A nanobody against a phage head-to-tail stopper

The nanobody covers a patch of the head-to-tail stopper from an unclassified Caudoviricetes phage where helices meet loops and short stretches of strand. This surface mixes hydrophobic side chains with polar and charged ones, many of them acidic.

Target sequence: MQRNDLEADVVGAALNGDKILVLADTRDVVRPIFETIADAFQGDDGKVMDGVTIRRQNGRERIELRNGSRITFGTVRRPDSLRGLIADRVYTPDGTKVEVLRILEAVTITSPTAATLLYGIRVEA

Starting nanobody sequence: QVQLQESGGGLVQAGGSLRLSCAGSGRNFSNYMMAWFRQAPGKEREFVSSISPENGKTVYRDSVKGRFTIARDNAANAVYLQMNSLKPEDTAVYYCAAWDLGSPGLYWGQGTQVTVSS

Co-folded model of the target and the binder:
């Protein structure tokens, strides 16, 4: 899986205060994505930046910033679990089914920059 | 008074290089995440690159990876963006930012124009 802009997009959006949802096909795919993004907020010694909380619980991975941003991680395999979430940006795998994309449109709050993004490409509304 | 000031922008032909500088004053930024964003007319401001405090972990937008290099010099209280192999798509105002997530003190520079002609 190549996510060429995923880390950069997510880090930049988090610094802007966005609420971000990152989805993968399976837990085995989402966990490495989470670790890659979490590394952006840590040093080589593992020290987490002030104002950042990294929750590493399997199935509940989350990165929270004091500016109000959060990055939530999940899978597309449980679409009912996505209902009721709120995000400014959603990243979802290529080939995500239309029924899931409809749910993700509802997850996106109204904003000029709200978007559902396929990994490495923007999905137009 | 805390300030970030960018310099080094200008007009360059495609394939050329520029080095942007961001000088901090009024505060030591060595414990901050430093970042570069850019904004082209009519577009959203987009993240370009960041460098973590002290250890230098870097993040790059894929479209600039291998062409741009972020570096910090804590002794000079500065961060740099070396931009090589410039393309017209890189044309934008480039902003330096400093982020201390333990404080609402998000600092932005005023921006420096980079224009890449074909």
């Amino acid at each position: 899986m190549q996510r060429n802009d995923l880390e950069a997009d997510v880090v930049g959006a988090a610094l802007n205060g966005d609420k971000i949802l990152v989805l993968a096909d399976t837990r085995d795919v989402v966990r490495p994505i989470f670790e890659t993004i979490a590394d952006a907020f840590q040093g080589d010694d593992g020290k987490v930046m002030d104002g950042v909380t990294i929750r590493r619980q399997n199935g509940r991975e989350r990165i929270e910033l004091r500016n109000g941003s959060r990055i939530t991680f999940g899978t597309v395999r449980r679409p009912d679990s996505l209902r009721g979430l709120i995000a400014d940006r959603v990243y979802t795998p290529d080939g995500t089914k239309v029924e899931v994309l409809r749910i993700l449109e509802a997850v996106t709050i109204t904003s000029p920059t709200a978007a559902t993004l396929l990994y490495g490409i923007r999905v137009e509304a | 008074q805390v300030q970030l000031q960018e310099s080094g922008g200008g007009l360059v032909q495609a394939g050329g290089s520029l080095r942007l500088s961001c000088a901090g004053s009024g505060r030591n930024f060595s414990n901050y995440m430093m970042a570069w964003f850019r904004q082209a007319p009519g577009k959203e401001r987009e993240f370009v690159s960041s460098i973590s405090p002290e250890n230098g972990k870097t993040v790059y937008r894929d479209s600039v990876k291998g062409r741009f290099t972020i570096a910090r010099d804590n002794a000079a209280n500065a961060v740099y963006l070396q931009m090589n192999s410039l393309k017209p798509e890189d044309t934008a105002v480039y902003y330096c930012a400093a982020w201390d997530l333990g404080s609402p003190g998000l600092y932005w520079g005023q921006g420096t124009q980079v224009t890449v002609s074909s």

All structures and changes in binding described here are computed predictions, not laboratory measurements. Residues are numbered sequentially along each chain, without an antibody numbering scheme.

In the starting model, the binder's framework lies against the target helix carrying A8, V11 and G12, and forms salt bridges with target D5, D9 and R89. Of the binder's three variable loops, CDR1 places M33 against target L15 and M49, while CDR2 runs past target D39 and D44. CDR3 sets W99 against target L15 and N67, and L101 among target M49, G51, V52 and L65. Each mutant is made from the reference, meaning the best design so far, and compared with it. Substitutions always name binder residues.

L101->F, in CDR3, comes out far ahead in the prediction. Phenylalanine keeps the leucine's contacts and also reaches target L15, F41 and N67, which suggests that the larger ring fills this mostly hydrophobic site more completely. Elsewhere, binder F37 and F47 meet target L15, and binder S52 gains a hydrogen bond to the backbone of target Q42, although the salt bridge from binder E44 to target R89 is lost. This mutant becomes the reference.

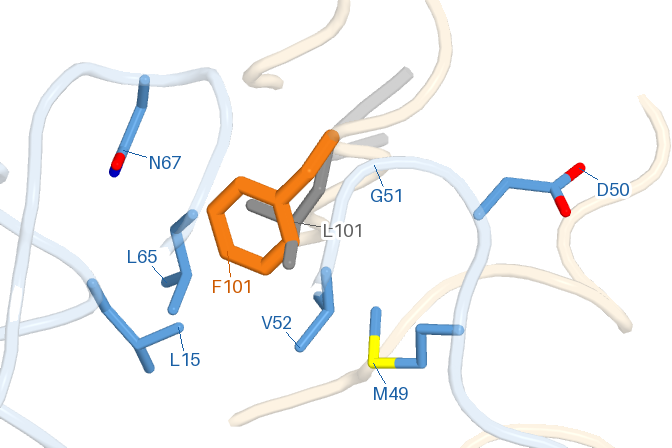
L101->F, with the old side chain in gray, the new one in orange and target residues, including L15, M49, V52 and L65, in blue. These views use one predicted model apiece and draw its polar contacts as dashes; the description keeps to bonds found in a majority of the models.

With M33->V in CDR1, and W99->V and the reversal F101->L in CDR3, the modelled interface improves again. Both valines still touch target L15, but position 33 gives up target F41 and M49, and position 99 loses its hydrogen bond to the L15 backbone. The nanobody settles into a different pose, in which L101 lies against target M49 and L65 and makes backbone-to-backbone hydrogen bonds with target R66 and N67. Binder S52 trades target Q42 for M49, and the salt bridge to target R89 returns. The smaller side chains may let CDR3 sit more favorably, but no single substitution can be credited. All three are carried into the new reference.

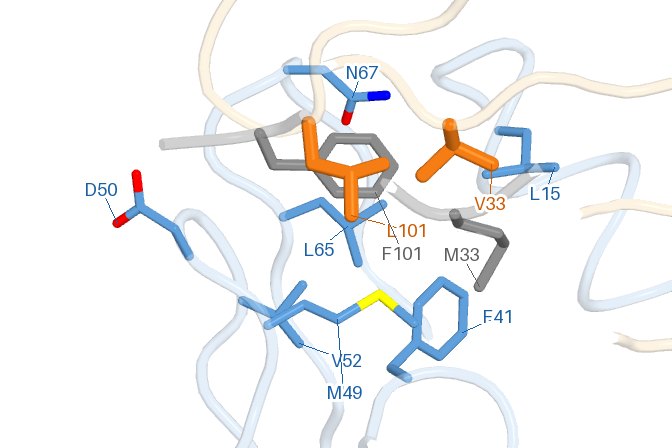
F101->L and M33->V beside target L15, F41, M49, L65 and N67.

Combining S50->L and S52->A in CDR2 with L106->F in CDR3 leaves predicted binding about the same. Leucine 50 makes firmer contact with target L15 than the serine does, alanine 52 stays on target M49, and phenylalanine 106 covers target L15 as well as N16. Binder F37 also gains L15, while V33 loses it, so the extra bulk may simply redistribute the packing around that leucine. The reference is kept.

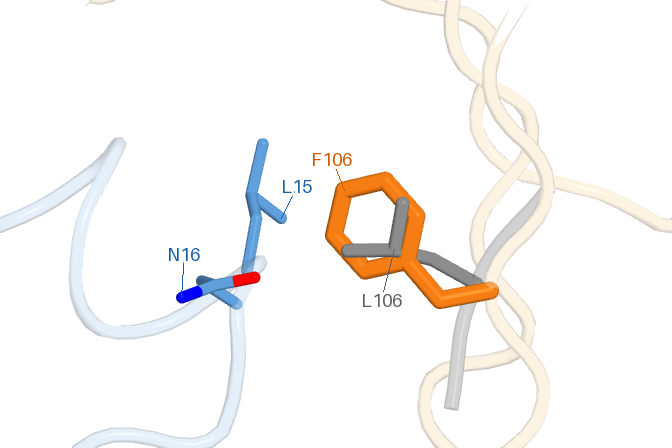
L106->F with target L15 and N16.

The CDR3 substitution G102->A makes no clear difference to the prediction. The glycine only grazes target G51, R66 and N67, whereas the alanine's backbone forms a hydrogen bond to R66. There appears to be room for a methyl group, but the added bond brings no evident advantage, and the substitution is not retained.

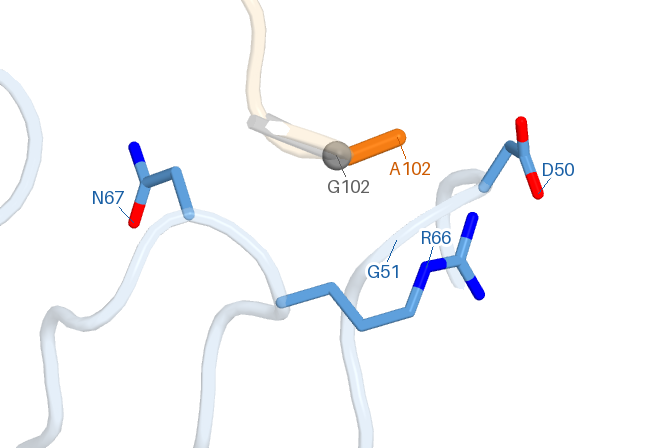
G102->A near target D50, G51, R66 and N67.

G56->K, in CDR2, also comes out about level with the reference in the prediction. The glycine has no steady target contact, and the lysine merely brushes target G43 and D44. A positive charge suits this acidic loop in principle, but no salt bridge forms, perhaps because the flexible side chain stays mostly in solvent. The reference keeps its glycine.

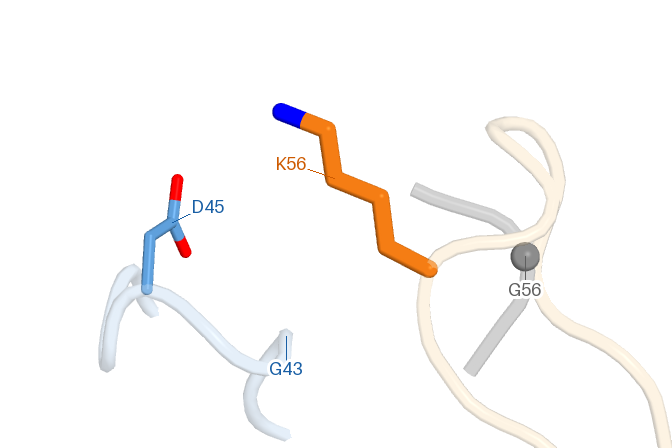
G56->K with target G43 and D45.

When K57->F in CDR2 joins S103->T and L106->T in CDR3, the modelled interface deteriorates sharply. Binder K57 lies along target D39 and M49 and forms a salt bridge with D39. Phenylalanine has no charge to offer, and it rests against target Q42 and G43 instead. Threonine 106 has only a faint version of the leucine's contact with target N16, and position 103 remains peripheral. The lost charge pair is a plausible cause, though its effect cannot be separated from the others.

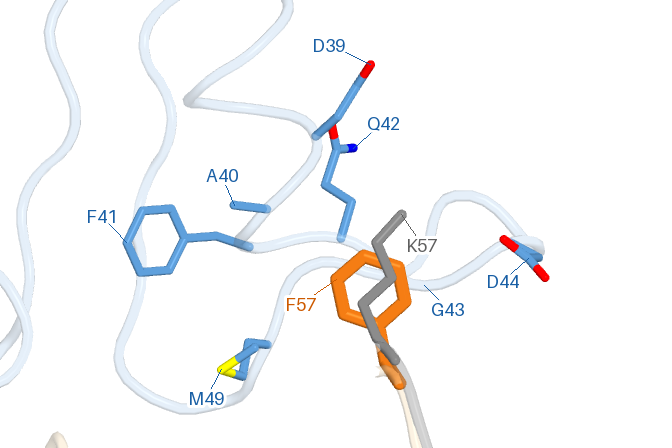
K57->F beside target D39, Q42, G43 and M49.

A mutant carrying E54->R in CDR2, with V99->I and P104->Y in CDR3, falls far behind in the prediction. Arginine 54 just reaches target K47 and V48, where the glutamate has no steady partner, and isoleucine 99 stays on target L15. Tyrosine 104 turns the proline's slight contact with target R66 and N67 into close packing, with a hydrogen bond to the R66 backbone. Against this, binder K57 loses target M49 and binder L106 loses target N16. Removing proline may loosen CDR3, and arginine near a lysine may be unfavorable, but neither idea is tested alone.

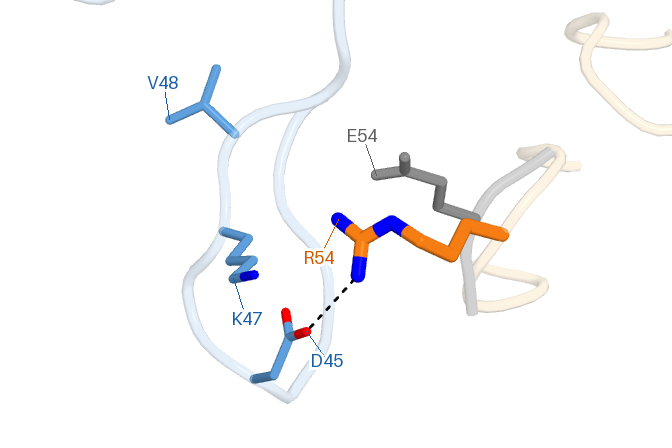
E54->R near target D45, K47 and V48.

M34->I in CDR1, together with D100->L and L106->M in CDR3, greatly reduces predicted binding. Position 34 has no steady target contact in either form, and position 100 stays at the fringe of target N67. Methionine 106 keeps target N16 and adds L15, while binder F47 loses L15 and binder K57 loses target M49. The contacts at the substituted sites do not explain so large a drop, and an indirect effect on loop shape is possible.

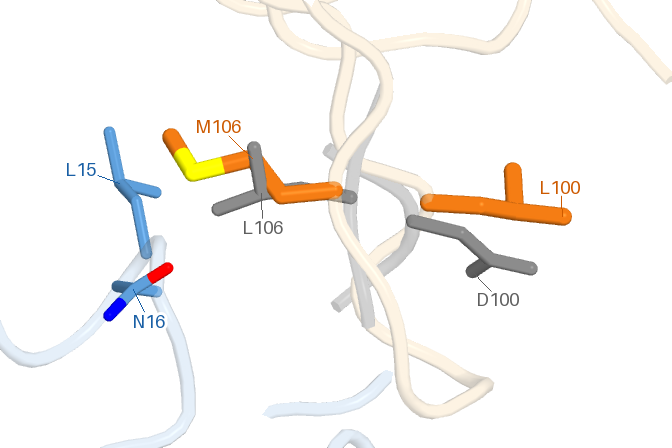
L106->M and D100->L with target L15 and N16.

After L106->R alone, predicted binding is essentially unchanged. Arginine lies against target N16 as the leucine does, and adds a hydrogen bond to its backbone. Tolerance of both a hydrophobic and a charged side chain suggests a partly exposed position at the rim of the interface. The reference stays as it is.

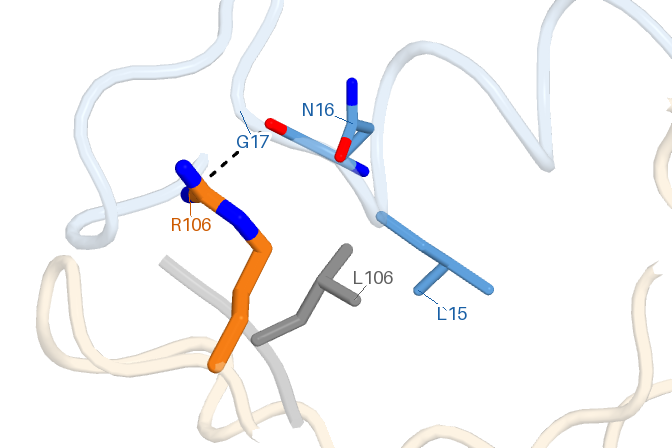
L106->R beside target L15, N16 and G17.

L101->G puts the mutant far behind the reference in the prediction. Without a side chain, this position loses target M49 and L65, and its hydrogen bonding is reduced to a backbone link with target R66. The nanobody shifts, binder S52 and K57 leave target M49, and the salt bridge to target R89 breaks. New contacts, such as binder V33 with target M49, do not compensate. This single substitution shows that the model depends on position 101, probably because leucine both buries hydrophobic surface and restrains the loop more than glycine can.

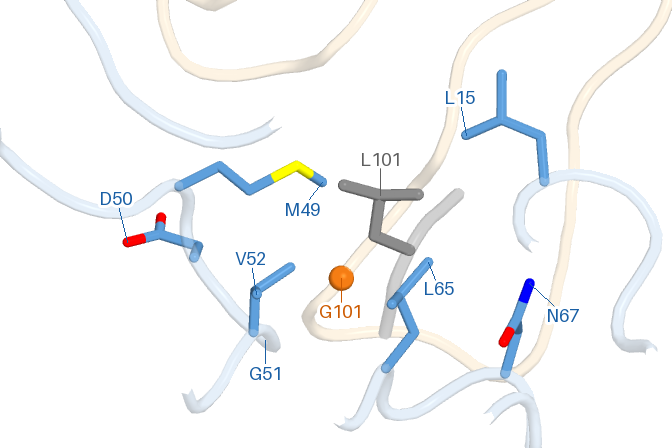
L101->G among target L15, M49, V52, L65 and N67.

Introducing a leucine into each loop, through A35->L, S52->L and S103->L, makes the modelled interface much worse. Leucine 35 presses on target L15, which the alanine hardly reaches. Position 52 remains on target M49, and position 103 remains marginal. Binder V33 gains target M49, but K57 loses it, and binder F47 loses target V11 and L15. The larger side chains may crowd out neighbors that already cover these surfaces.

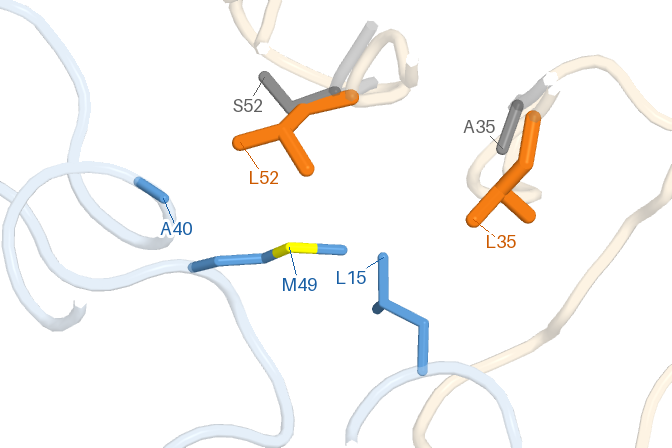
S52->L and A35->L with target L15, A40 and M49.

The combination S52->A, L101->Y and S103->Y comes out behind in the prediction. Tyrosine 101 keeps the leucine's contacts and backbone hydrogen bonds and extends to target L15, F41, G51 and V52, while binder V33 loses L15. Contacts at positions 52 and 103 hardly change. The new ring covers much the same ground as the earlier phenylalanine, so the contacts give no clear explanation. Burying a hydroxyl may be costly, a ring may suit the valine-containing reference less well, or the accompanying substitutions may be responsible.

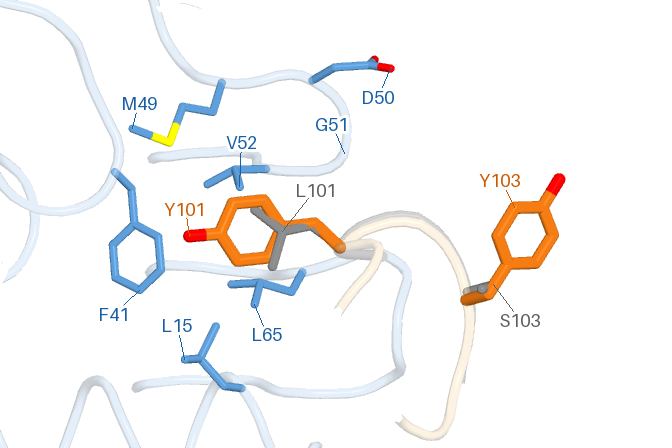
L101->Y and S103->Y with target L15, F41, M49, V52 and L65.

Predicted binding for the mutant with K57->R, D100->N and S103->L is reduced. Arginine preserves the positive charge but uses it differently, forming a salt bridge with target D44 and a hydrogen bond to the backbone of target D39. The lysine's salt bridge to D39 and its contact with target M49 disappear, while positions 100 and 103 still only skim the target. Charge alone may therefore be insufficient at position 57, although the CDR3 substitutions could also contribute.

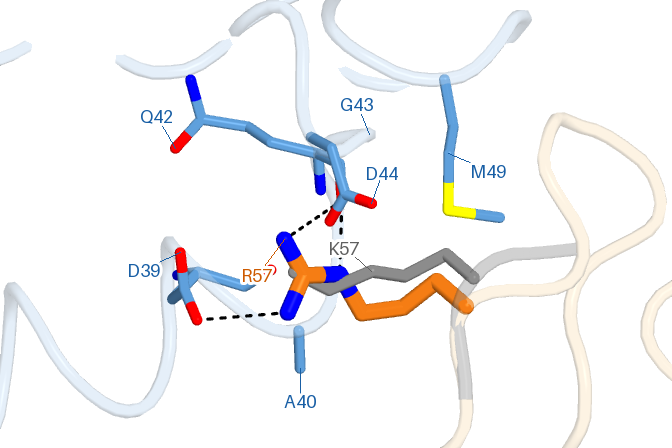
K57->R beside target D39, Q42, D44 and M49.

On its own, V99->I leaves the prediction about where it is, and the reference keeps valine. Both branched side chains rest on target L15, and the extra carbon finds no new partner. This suggests that the large loss in the earlier mutant containing V99->I comes from E54->R, P104->Y or the combination.

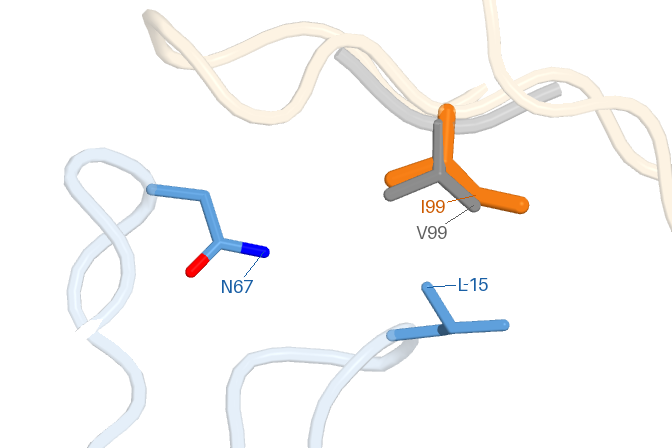
V99->I with target L15 and N67.

With L101->E, S103->N and L106->W, all in CDR3, the modelled interface deteriorates severely. Glutamate 101 loses the leucine's contacts with target M49 and L65 and brings a negative charge close to target D50. Asparagine 103 stays peripheral, and tryptophan 106 keeps target N16 while adding packing and a hydrogen bond at target L15. The binder moves, losing its salt bridge to target R89 and the contact of its F47 with L15. Lost hydrophobic burial at position 101 would fit the glycine result, with charge repulsion as a possible further cost.

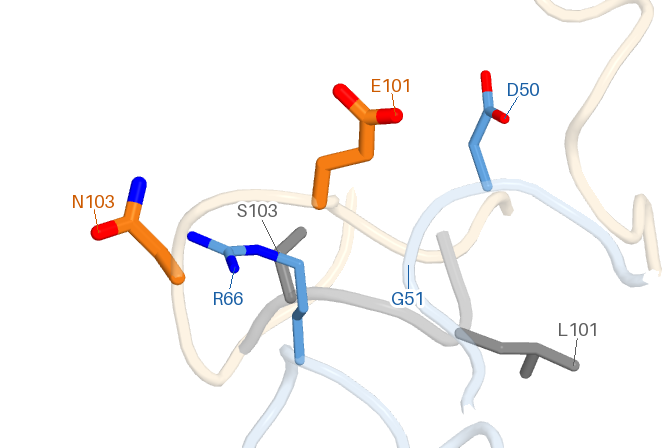
L101->E and S103->N near target D50, G51 and R66, with the old binder laid onto the new pose.

N55->R and K57->W in CDR2, with S103->A in CDR3, come out behind in the prediction. Arginine 55 replaces the asparagine's contact at target G43 with a salt bridge to target D45, but also approaches the positive target K47. Tryptophan 57 covers target Q42, G43 and M49 but cannot form the salt bridge to D39, and alanine 103 contributes as little contact as serine. A charge pair gained beside a like charge may be a poor exchange for the one lost.

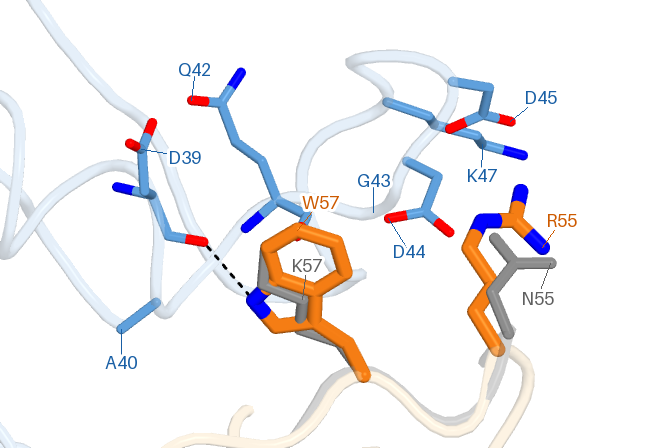
K57->W and N55->R with target D39, Q42, G43, D45 and K47.

The best design overall is the reference established by the second mutant, and its predicted binding is greatly improved over the start. Because position 101 returns to leucine, it differs from the starting nanobody only by M33->V and W99->V. Its interface is modelled with confidence, though whether it really binds is unknown.

Final nanobody sequence: QVQLQESGGGLVQAGGSLRLSCAGSGRNFSNYVMAWFRQAPGKEREFVSSISPENGKTVYRDSVKGRFTIARDNAANAVYLQMNSLKPEDTAVYYCAAVDLGSPGLYWGQGTQVTVSS

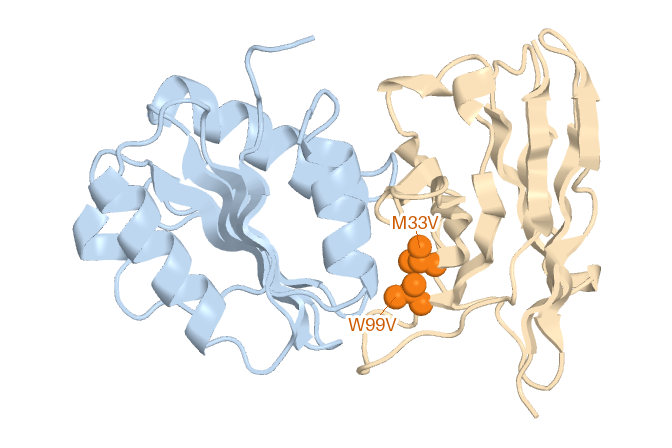
The whole final complex, with the target in pale blue, the binder in pale orange and the side chains that differ from the start as orange spheres.

Against this target, the predictions favor a substantial hydrophobic side chain at binder position 101, covering target M49 and L65, with its backbone paired to target R66 and N67. Leucine serves alongside compact valines at binder positions 33 and 99, both on target L15, whereas phenylalanine does better than leucine alongside the original methionine and tryptophan. The predictions also appear to favor lysine at binder position 57, spanning target D39 and M49, although every replacement there comes with other substitutions. In the binder's framework, aromatic F37 and F47 cover the helix around target G12, while E44 and R61 pair with target R89 and D9 respectively; none of these is tested by substitution.

Binder positions 56, 99, 102 and 106 accept lysine, isoleucine, alanine and arginine respectively, without predicted gain. The clearest thing to avoid is removing the side chain at position 101. The combined mutants also caution against an acid there, against giving up the salt bridge to target D39, and against added bulk that displaces existing contacts with target L15 and M49.